A tryptophan lies on one strand of the target, next to a tyrosine and a phenylalanine, offering a broad ring to pack against and an NH that can donate a hydrogen bond. The target is an N-acetyltransferase from Brachybacterium, or possibly one domain of it, and the binder is an 84-residue minibinder.

Target sequence: MRDGARRSAALGAKQGTMIGLVGISVDQENRTGWFFYWLHAAWRGRGLASQAAATVATTALGPVSDAGWGLERLELGHRANNPASGAVARAAGFIHEGTEREKFLIDGERHDVLTYGRLPSDPLPDLLPMGWSTN

Starting binder: MINLVLFLSEEEVKKVLDSLSPEDRILFLFFVDPEKGFKEVKSKEDAKAYLKQFLEMSEFNVEFYYMYKEVKKEYKEKFGKEEQ

Here is the predicted structure of the unmutated complex.
């Protein structure tokens, strides 16, 4: 996991303030990425994670000739007790692929994980792109 | 206005780090490189707080469960035995 290059984007409410993160753990040899996102609780429920995730995922799956990253598959998962994360995944164009039953042991209980994938050939999500900036 | 900041190089990562508060800087380092993030944590109490935060974040995305496990391993090595 940590052996591959990692690419991240930060969400800011105002210049210089980080309110969340979208990241990809890249497997360069396989041209795949493990996709993750997170928002501070105060900023959830506003569509920001969906918009940011859709923008980064579309860029990551885009061809290098069009400023993309040339990845050929993105993957993500969330614990089943968080349906809001699934809503973000679907809004960002990810397609549900399965359930990894009882994958994690947390505080003496087993937890399911829902899994998703997105391919360059999948339909683009119907969300306006979020802008990029450089500090 | 909310914008994405893309981190493609060490120079871009450094610019982001310089602009962040101390708390956000450490959190960002954990996302980029958990080993480096953990080296910046100086107290046992702060390390426990980050462990709790990553475990809570794992509800949102499984990548944070793996980050939690990595930080837990580093915590054990740095501060001795840790909570189960």
């Amino acid at each position: 996991m940590r052996d591959g290059a990692r690419r991240s984007a930060a969400l800011g409410a105002k210049q210089g303030t980080m309110i969340g993160l979208v990241g990809i753990s890249v497997d360069q040899e396989n041209r795949t990425g493990w996709f993750f996102y997170w928002l501070h609780a105060a900023w959830r429920g506003r569509g920001l994670a969906s918009q940011a995730a859709a923008t980064v995922a579309t860029t990551a799956l885009g061809p290098v000739s069009d400023a993309g990253w040339g990845l050929e598959r993105l993957e993500l998962g969330h614990r089943a007790n968080n349906p809001a994360s699934g809503a973000v995944a679907r809004a960002a164009g990810f397609i549900h692929e399965g359930t990894e039953r009882e994958k994690f042991l947390i505080d003496g209980e087993r937890h399911d994980v829902l899994t998703y994938g997105r391919l360059p050939s999948d339909p683009l999500p119907d969300l306006l792109p979020m802008g990029w900036s450089t500090n | 206005m909310i914008n994405l900041v893309l981190f493609l190089s060490e120079e871009e990562v450094k610019k982001v780090l310089d602009s962040l508060s101390p708390e956000d800087r450490i959190l960002f380092l954990f996302f980029v490189d958990p080993e480096k993030g953990f080296k910046e944590v100086k107290s046992k109490e702060d390390a426990k707080a980050y462990l709790k935060q990553f475990l809570e974040m794992s509800e949102f995305n499984v990548e944070f469960y793996y980050m939690y496990k990595e930080v837990k391993k580093e915590y054990k090595e740095k501060f001795g035995k840790e909570e189960q």

That tryptophan is Trp38. The binder sets its second, fourth and fifth helices around this region, while its N-terminal strand pairs with the target's backbone near Ser8, Ala10 and Ser133. Every structure here, and every gain, loss or tie, is computed rather than measured. Each mutant is built on the best design so far, called the template, and compared with it. Swaps always refer to the binder.

## Mutant 1

With L6A, S19T, M57E and Y65I, predicted binding weakens sharply, and the starting design remains the template. No reliable complex emerges, so only the old contacts can guide us. Binder Leu6 packs on target Trp69 and Trp132, Met57 on Trp38, and Tyr65 on Phe104 and Ile106, while Ser19 only grazes the target. Shrinking the leucine and tyrosine may strip away useful nonpolar surface.

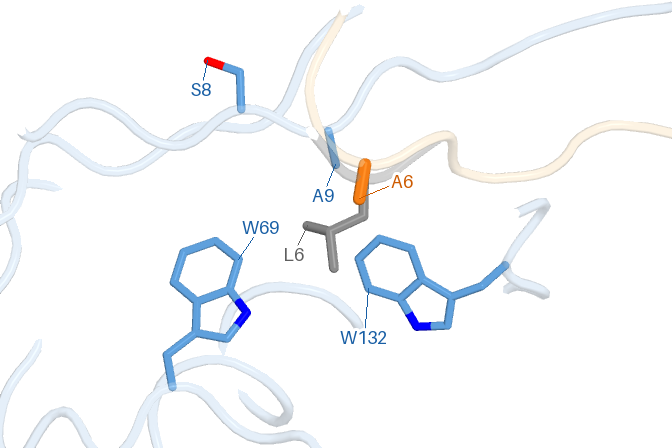
L6A near target Trp69 and Trp132, with the old side chain gray, the new one orange and target residues blue. Throughout, dashed lines are the polar contacts of just the one model drawn; the text counts only contacts that most of the models share.

## Mutant 2

Given N3K, L6P, V62K and M67I, the model expects improved binding, and this becomes the template. In the fifth helix, binder Lys62 gives up valine's contacts with target Trp34 and His78 but keeps Phe104 and Val113 and adds a salt bridge to Glu100. Lysine's greasy stem and charged tip plausibly suit this mixed site, despite target Lys103 nearby.

Binder Lys3 gains a backbone hydrogen bond to target Ala13, Pro6 keeps Trp132 but loses Trp69, and Ile67 shifts from Phe36 to Arg7. No single swap can take the credit.

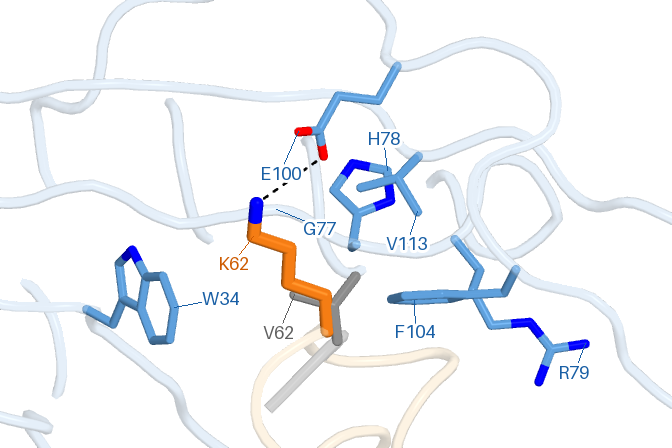
V62K among target Trp34, Glu100, Phe104 and Val113.

## Mutant 3

Owing to M57E and N61Q, the complex is predicted to strengthen, and both swaps join the template. Binder Glu57, in the fourth helix, packs on target Trp38 as methionine does, but also hydrogen-bonds to it and forms a salt bridge with Arg44. A carboxylate suits these two donors, so M57E may not be what harms mutant 1. In the following loop, the longer Gln61 packs on target Tyr37 and reaches Ser85 with a hydrogen bond.

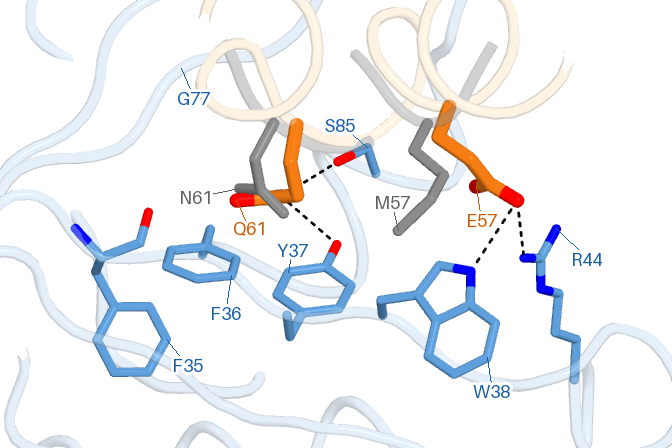
M57E and N61Q with target Tyr37, Trp38, Arg44 and Ser85.

## Mutant 4

F7M, D33F, F60D and F64L: a much better predicted binder, and the new template. Binder Asp60 replaces a loop phenylalanine resting on target Asn82. It hydrogen-bonds to that asparagine and engages Arg79 through both a backbone bond and a salt bridge, suggesting that this polar patch prefers a small polar partner.

Binder Met7 preserves the strand pairing but lets go of target Leu21, and Leu64 keeps Phe36 but leaves Trp38. Position 33 has no lasting target contact before or after.

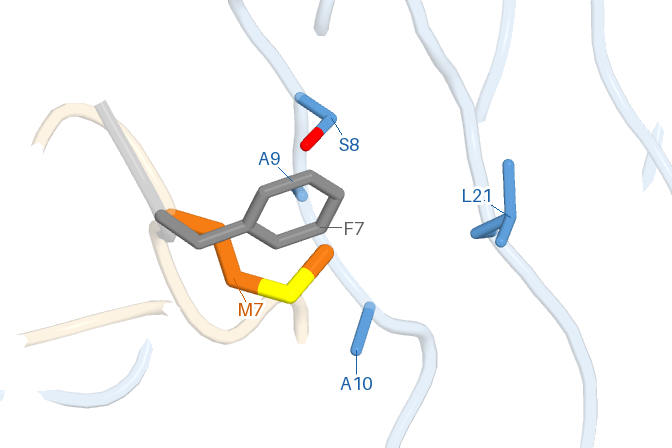
F7M beside target Ser8, Ala9, Ala10 and Leu21.

## Mutant 5

The V16Y, E57A variant loses predicted affinity and is set aside. Binder Ala57 still touches target Trp38, but it can neither hydrogen-bond to the ring nor pair with Arg44, a likely cost. Tyr16, in the first helix, now packs on target Ala10 while binder Met7 loses its packing there, so crowding may contribute too.

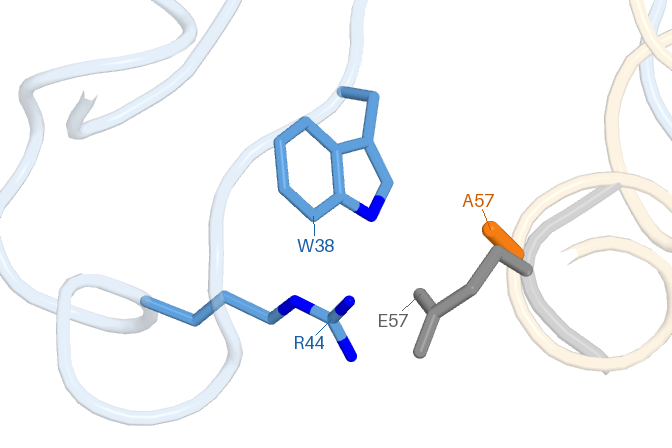
E57A facing target Trp38 and Arg44.

## Mutant 6

With I2L, L20R, E57D and K62I, computed binding weakens greatly, and the template stands. Binder Asp57 retains the glutamate's contacts, making it a less likely cause. Ile62 packs well but cannot form the salt bridge to target Glu100. Binder Leu2 loses target Leu11, Trp43 and Met130, a reminder that isomers differ in shape, and Arg20 trades Met18 for Gly16.

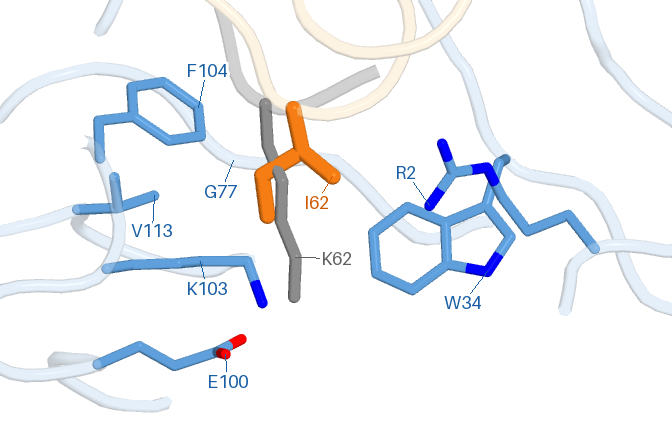
K62I among target Trp34, Glu100, Lys103 and Phe104.

## Mutant 7

Given L8V and Y65M, the model expects essentially unaltered binding, so the template is kept. Binder Val8, just past the strand, holds target Trp69 but loses Arg7. Met65 still packs on target Phe104, without tyrosine's hydrogen bond to the Leu105 backbone. Nonpolar contact seems sufficient at both positions, although binder Tyr66 gains a bond to target Lys103 that could compensate.

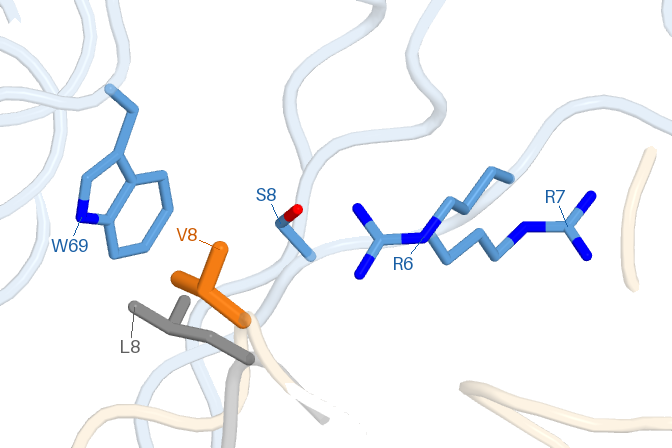
L8V near target Arg7 and Trp69.

## Mutant 8

Owing to F31L, P34Q, D60G and E63Y, the modelled complex weakens severely, leaving no trustworthy pose, and the swaps are dropped. In the template, binder Phe31 spans target Leu21, Phe36 and Trp38, and Pro34 rests on Arg6. Binder Asp60 and Glu63 pair with target Arg79 and Arg2. Removing both acids and an aromatic ring could loosen several regions at once.

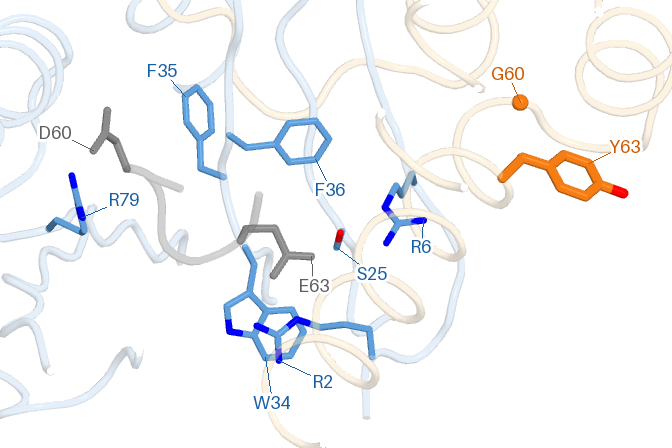
E63Y and D60G laid onto the template's pose, near target Arg2, Trp34 and Arg79.

## Mutant 9

V5T, M7F, L27I and E59G: a worse predicted binder, which is not carried forward. Binder Thr5 and Phe7 keep their backbone bonds to target Ala10 and Ser8, Ile27 still meets Trp38, and Gly59 gains a backbone bond to Arg79. The losses lie elsewhere, as binder Asp60 gives up its salt bridge and Pro34 leaves target Arg6. The swapped residues' own contacts do not explain the decline.

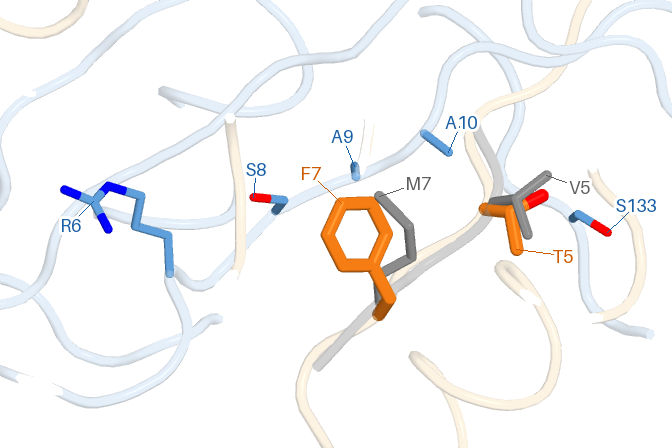
M7F and V5T alongside target Ser8, Ala9 and Ala10.

## Mutant 10

The L4Y, D24Y, Y65W, E70K variant loses much of its predicted affinity, and the template stays. Binder Leu4 sits in a largely nonpolar pocket. Tyr4 loses target Leu11 and Trp132 there, along with the backbone bonds to Gly131 and Ser133, and binder residues 5 and 7 lose their strand pairing too. The ring is probably too bulky.

Binder Tyr24 and Trp65 also forfeit hydrogen bonds to target His40 and Leu105, and Lys70 trades a salt bridge with target Arg6 for one with Asp3.

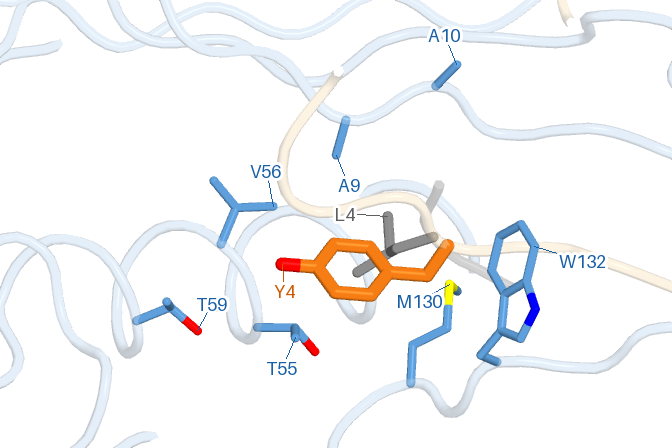
L4Y among target Ala9, Thr55, Val56, Met130 and Trp132.

## Mutant 11

With K3E, M7R, F28W and L64Y, predicted binding falls steeply and no dependable pose remains, so the template is unchanged. Binder Lys3 and Met7 belong to the pairing strand, where these swaps reverse one charge and introduce another. Phe28 packs on target Met18 and Leu21, and Leu64 on Phe36, where the larger replacements may not fit.

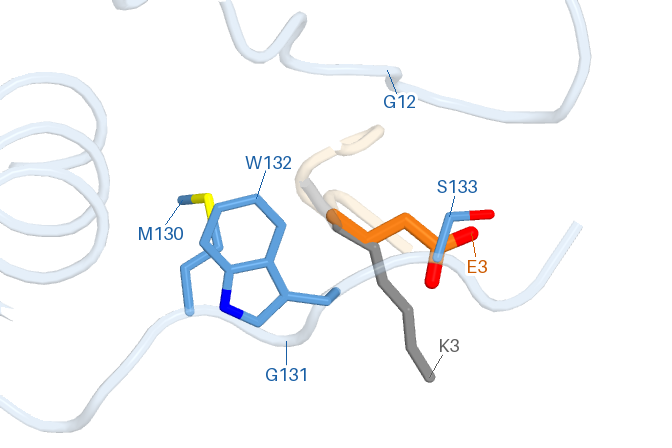
K3E near target Gly12, Gly131 and Ser133.

## Mutant 12

Given L27A, E59G, D60E and K62V, the model expects greatly diminished binding and cannot place the binder reliably. The template stays. Valine at binder position 62 cannot pair with target Glu100, and Ala27 offers Trp38 less surface. Glu60 keeps its charge but may overreach Arg79 and Asn82, while the Glu59 being replaced only brushes the target.

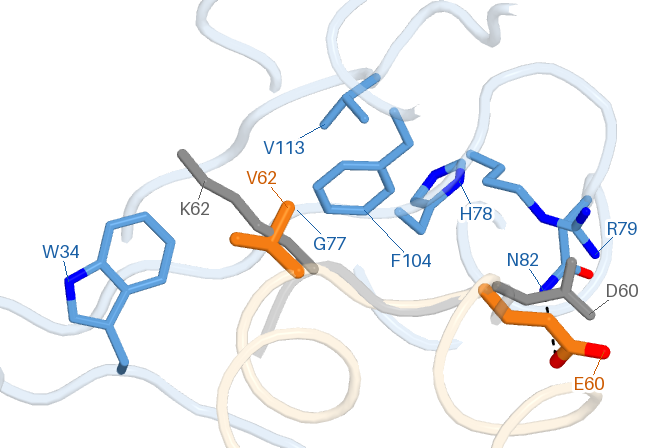
K62V and D60E near target Arg79, Asn82, Phe104 and Val113.

## Mutant 13

Owing to V32D and Q61M, the predicted complex weakens drastically, with no credible pose, and neither swap is kept. Binder Gln61 hydrogen-bonds to the backbone of target Tyr37, a job that methionine is poorly equipped for. Binder Val32 scarcely meets the target, but an aspartate there could unsettle the second helix. Either swap might be responsible.

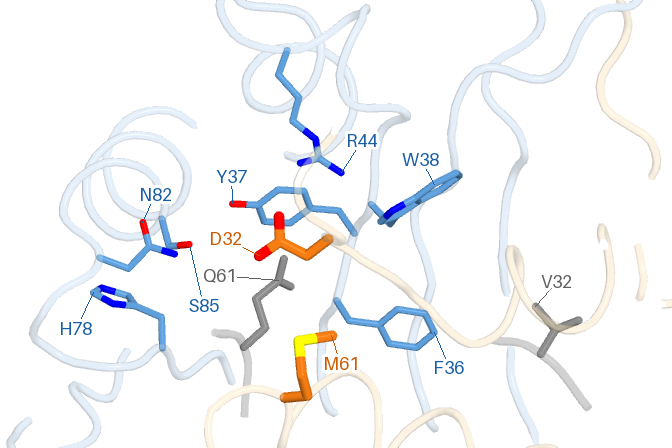
Q61M and V32D laid onto the template's pose, with target Phe36, Tyr37 and Trp38.

## Mutant 14

K3A, L4Y, E57V and Y66K: a far worse predicted binder, lacking a settled pose, so the template holds. Tyrosine again replaces the enclosed binder Leu4, and Val57 cannot make glutamate's polar bonds to target Trp38 and Arg44. Both echo earlier losses. Binder Lys3 bonds through its backbone and Tyr66 is peripheral, making their swaps less obvious suspects.

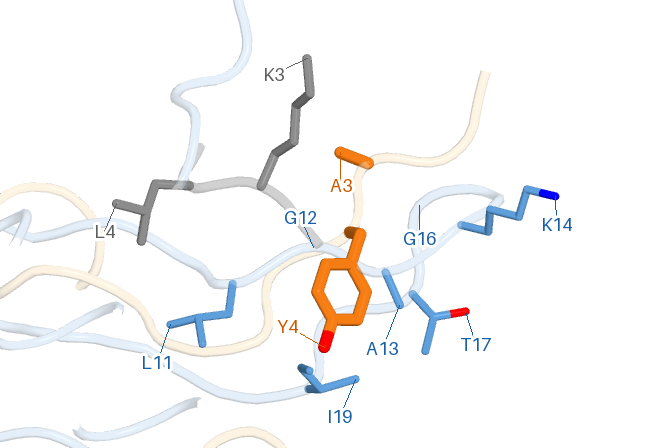
L4Y and K3A laid onto the template's pose, near target Leu11, Gly12 and Ala13.

## Mutant 15

The L27F, D60S variant roughly keeps its predicted affinity, and the template is retained. Binder Ser60 loses the salt bridge to target Arg79 but preserves the backbone bond to it and the hydrogen bond to Asn82. Small size and polarity may therefore matter more here than charge. Binder Phe27 loses steady contact with target Trp38, at little apparent cost.

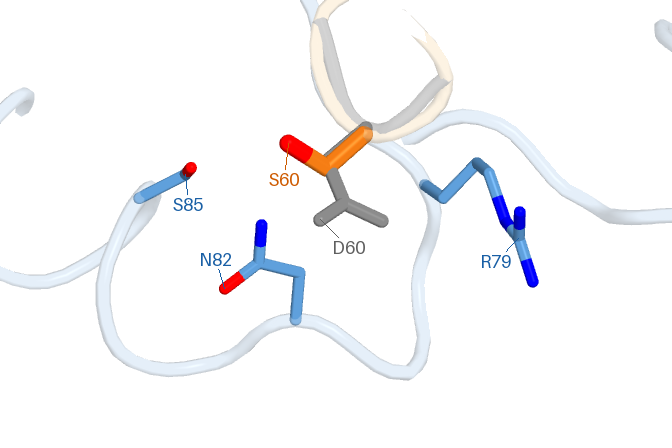
D60S beside target Arg79, Asn82 and Ser85.

## Mutant 16

With L8I, E63Q, L64R and Y65F, modelled binding weakens markedly, the pose becomes uncertain, and the template stays. Binder Gln63 lacks the charge that pairs with target Arg2, and Arg64 brings a charge to the leucine's nonpolar contact with Phe36. These seem likelier causes than the mild swaps at positions 8 and 65, which tolerate change in mutant 7.

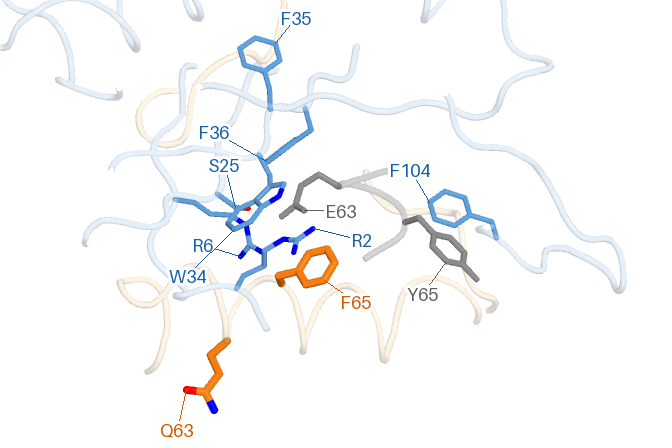
E63Q and Y65F laid onto the template's pose, near target Arg2, Phe36 and Phe104.

## Mutant 17

Given D24V, F28I, P34Y and E63M, the model expects far weaker binding and finds no convincing pose. The swaps are discarded. Binder Val24 cannot match aspartate's hydrogen bond to target His40, nor Met63 the glutamate's bonds to Arg2 and Ser25. The other swaps reshape the packing on target Met18, Leu21 and Arg6. Every mutant that replaces Glu63 fares badly, though none changes it alone.

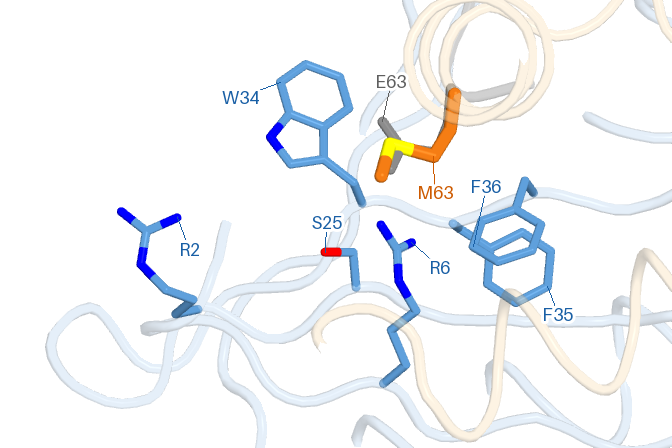
E63M near target Arg2, Ser25, Trp34 and Phe36.

## Mutant 18

Owing to P6L and F31H, the complex is predicted to weaken greatly, and the template stands. Binder Leu6 regains target Trp69, and His31 touches the same Leu21, Phe36 and Trp38 as phenylalanine, so the contacts alone do not explain the loss. Burying a polar ring in that nonpolar patch may be costly, or proline may help shape the strand.

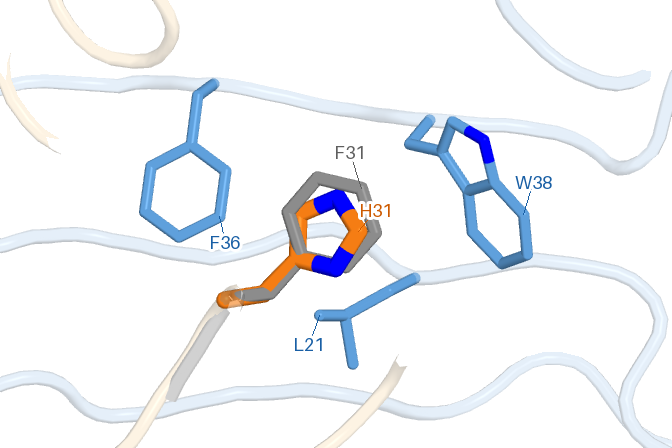
F31H against target Leu21, Phe36 and Trp38.

## What this target wants

The best design is mutant 4, which carries the swaps of mutants 2, 3 and 4 and is predicted to bind far better than the start.

Final binder: MIKLVPMLSEEEVKKVLDSLSPEDRILFLFFVFPEKGFKEVKSKEDAKAYLKQFLEESEDQKELYYIYKEVKKEYKEKFGKEEQ

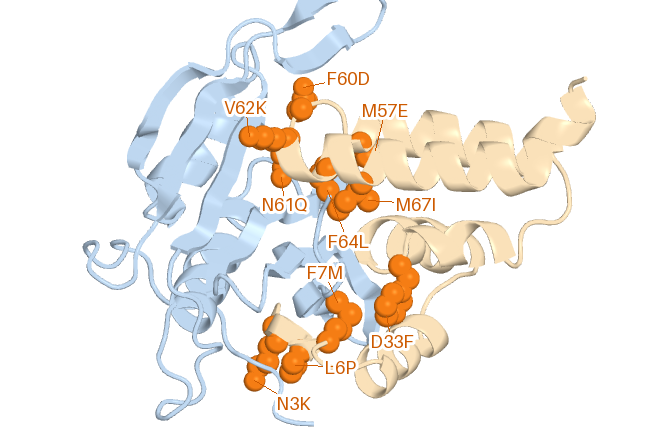
The final complex, with the target pale blue, the binder pale orange and side chains that differ from the start as orange spheres.

Because the swaps come in groups, the preference at any one position is an inference. The predictions favor an intact N-terminal strand, with binder Ile2 and Leu4 filling the nonpolar surface around target Leu11, Met130 and Trp132. They also favor hydrophobic side chains at binder positions 28, 31 and 64, covering target Met18, Leu21, Phe36 and Trp38.

Around this packing, they favor matched polar partners. Binder position 57 wants an acid for target Trp38 and Arg44, and position 60 a small polar residue for Asn82. Binder Gln61 suits the target's Tyr37 backbone, Lys62 suits Glu100, and Glu63 suits Arg2. Binder positions 8, 27 and 65 appear more forgiving.

The changes to avoid, on these predictions, are a bulky ring at binder position 4, polar groups at 31 or 64, and uncharged or nonpolar replacements that remove the polar bonds at 57, 61, 62 and 63.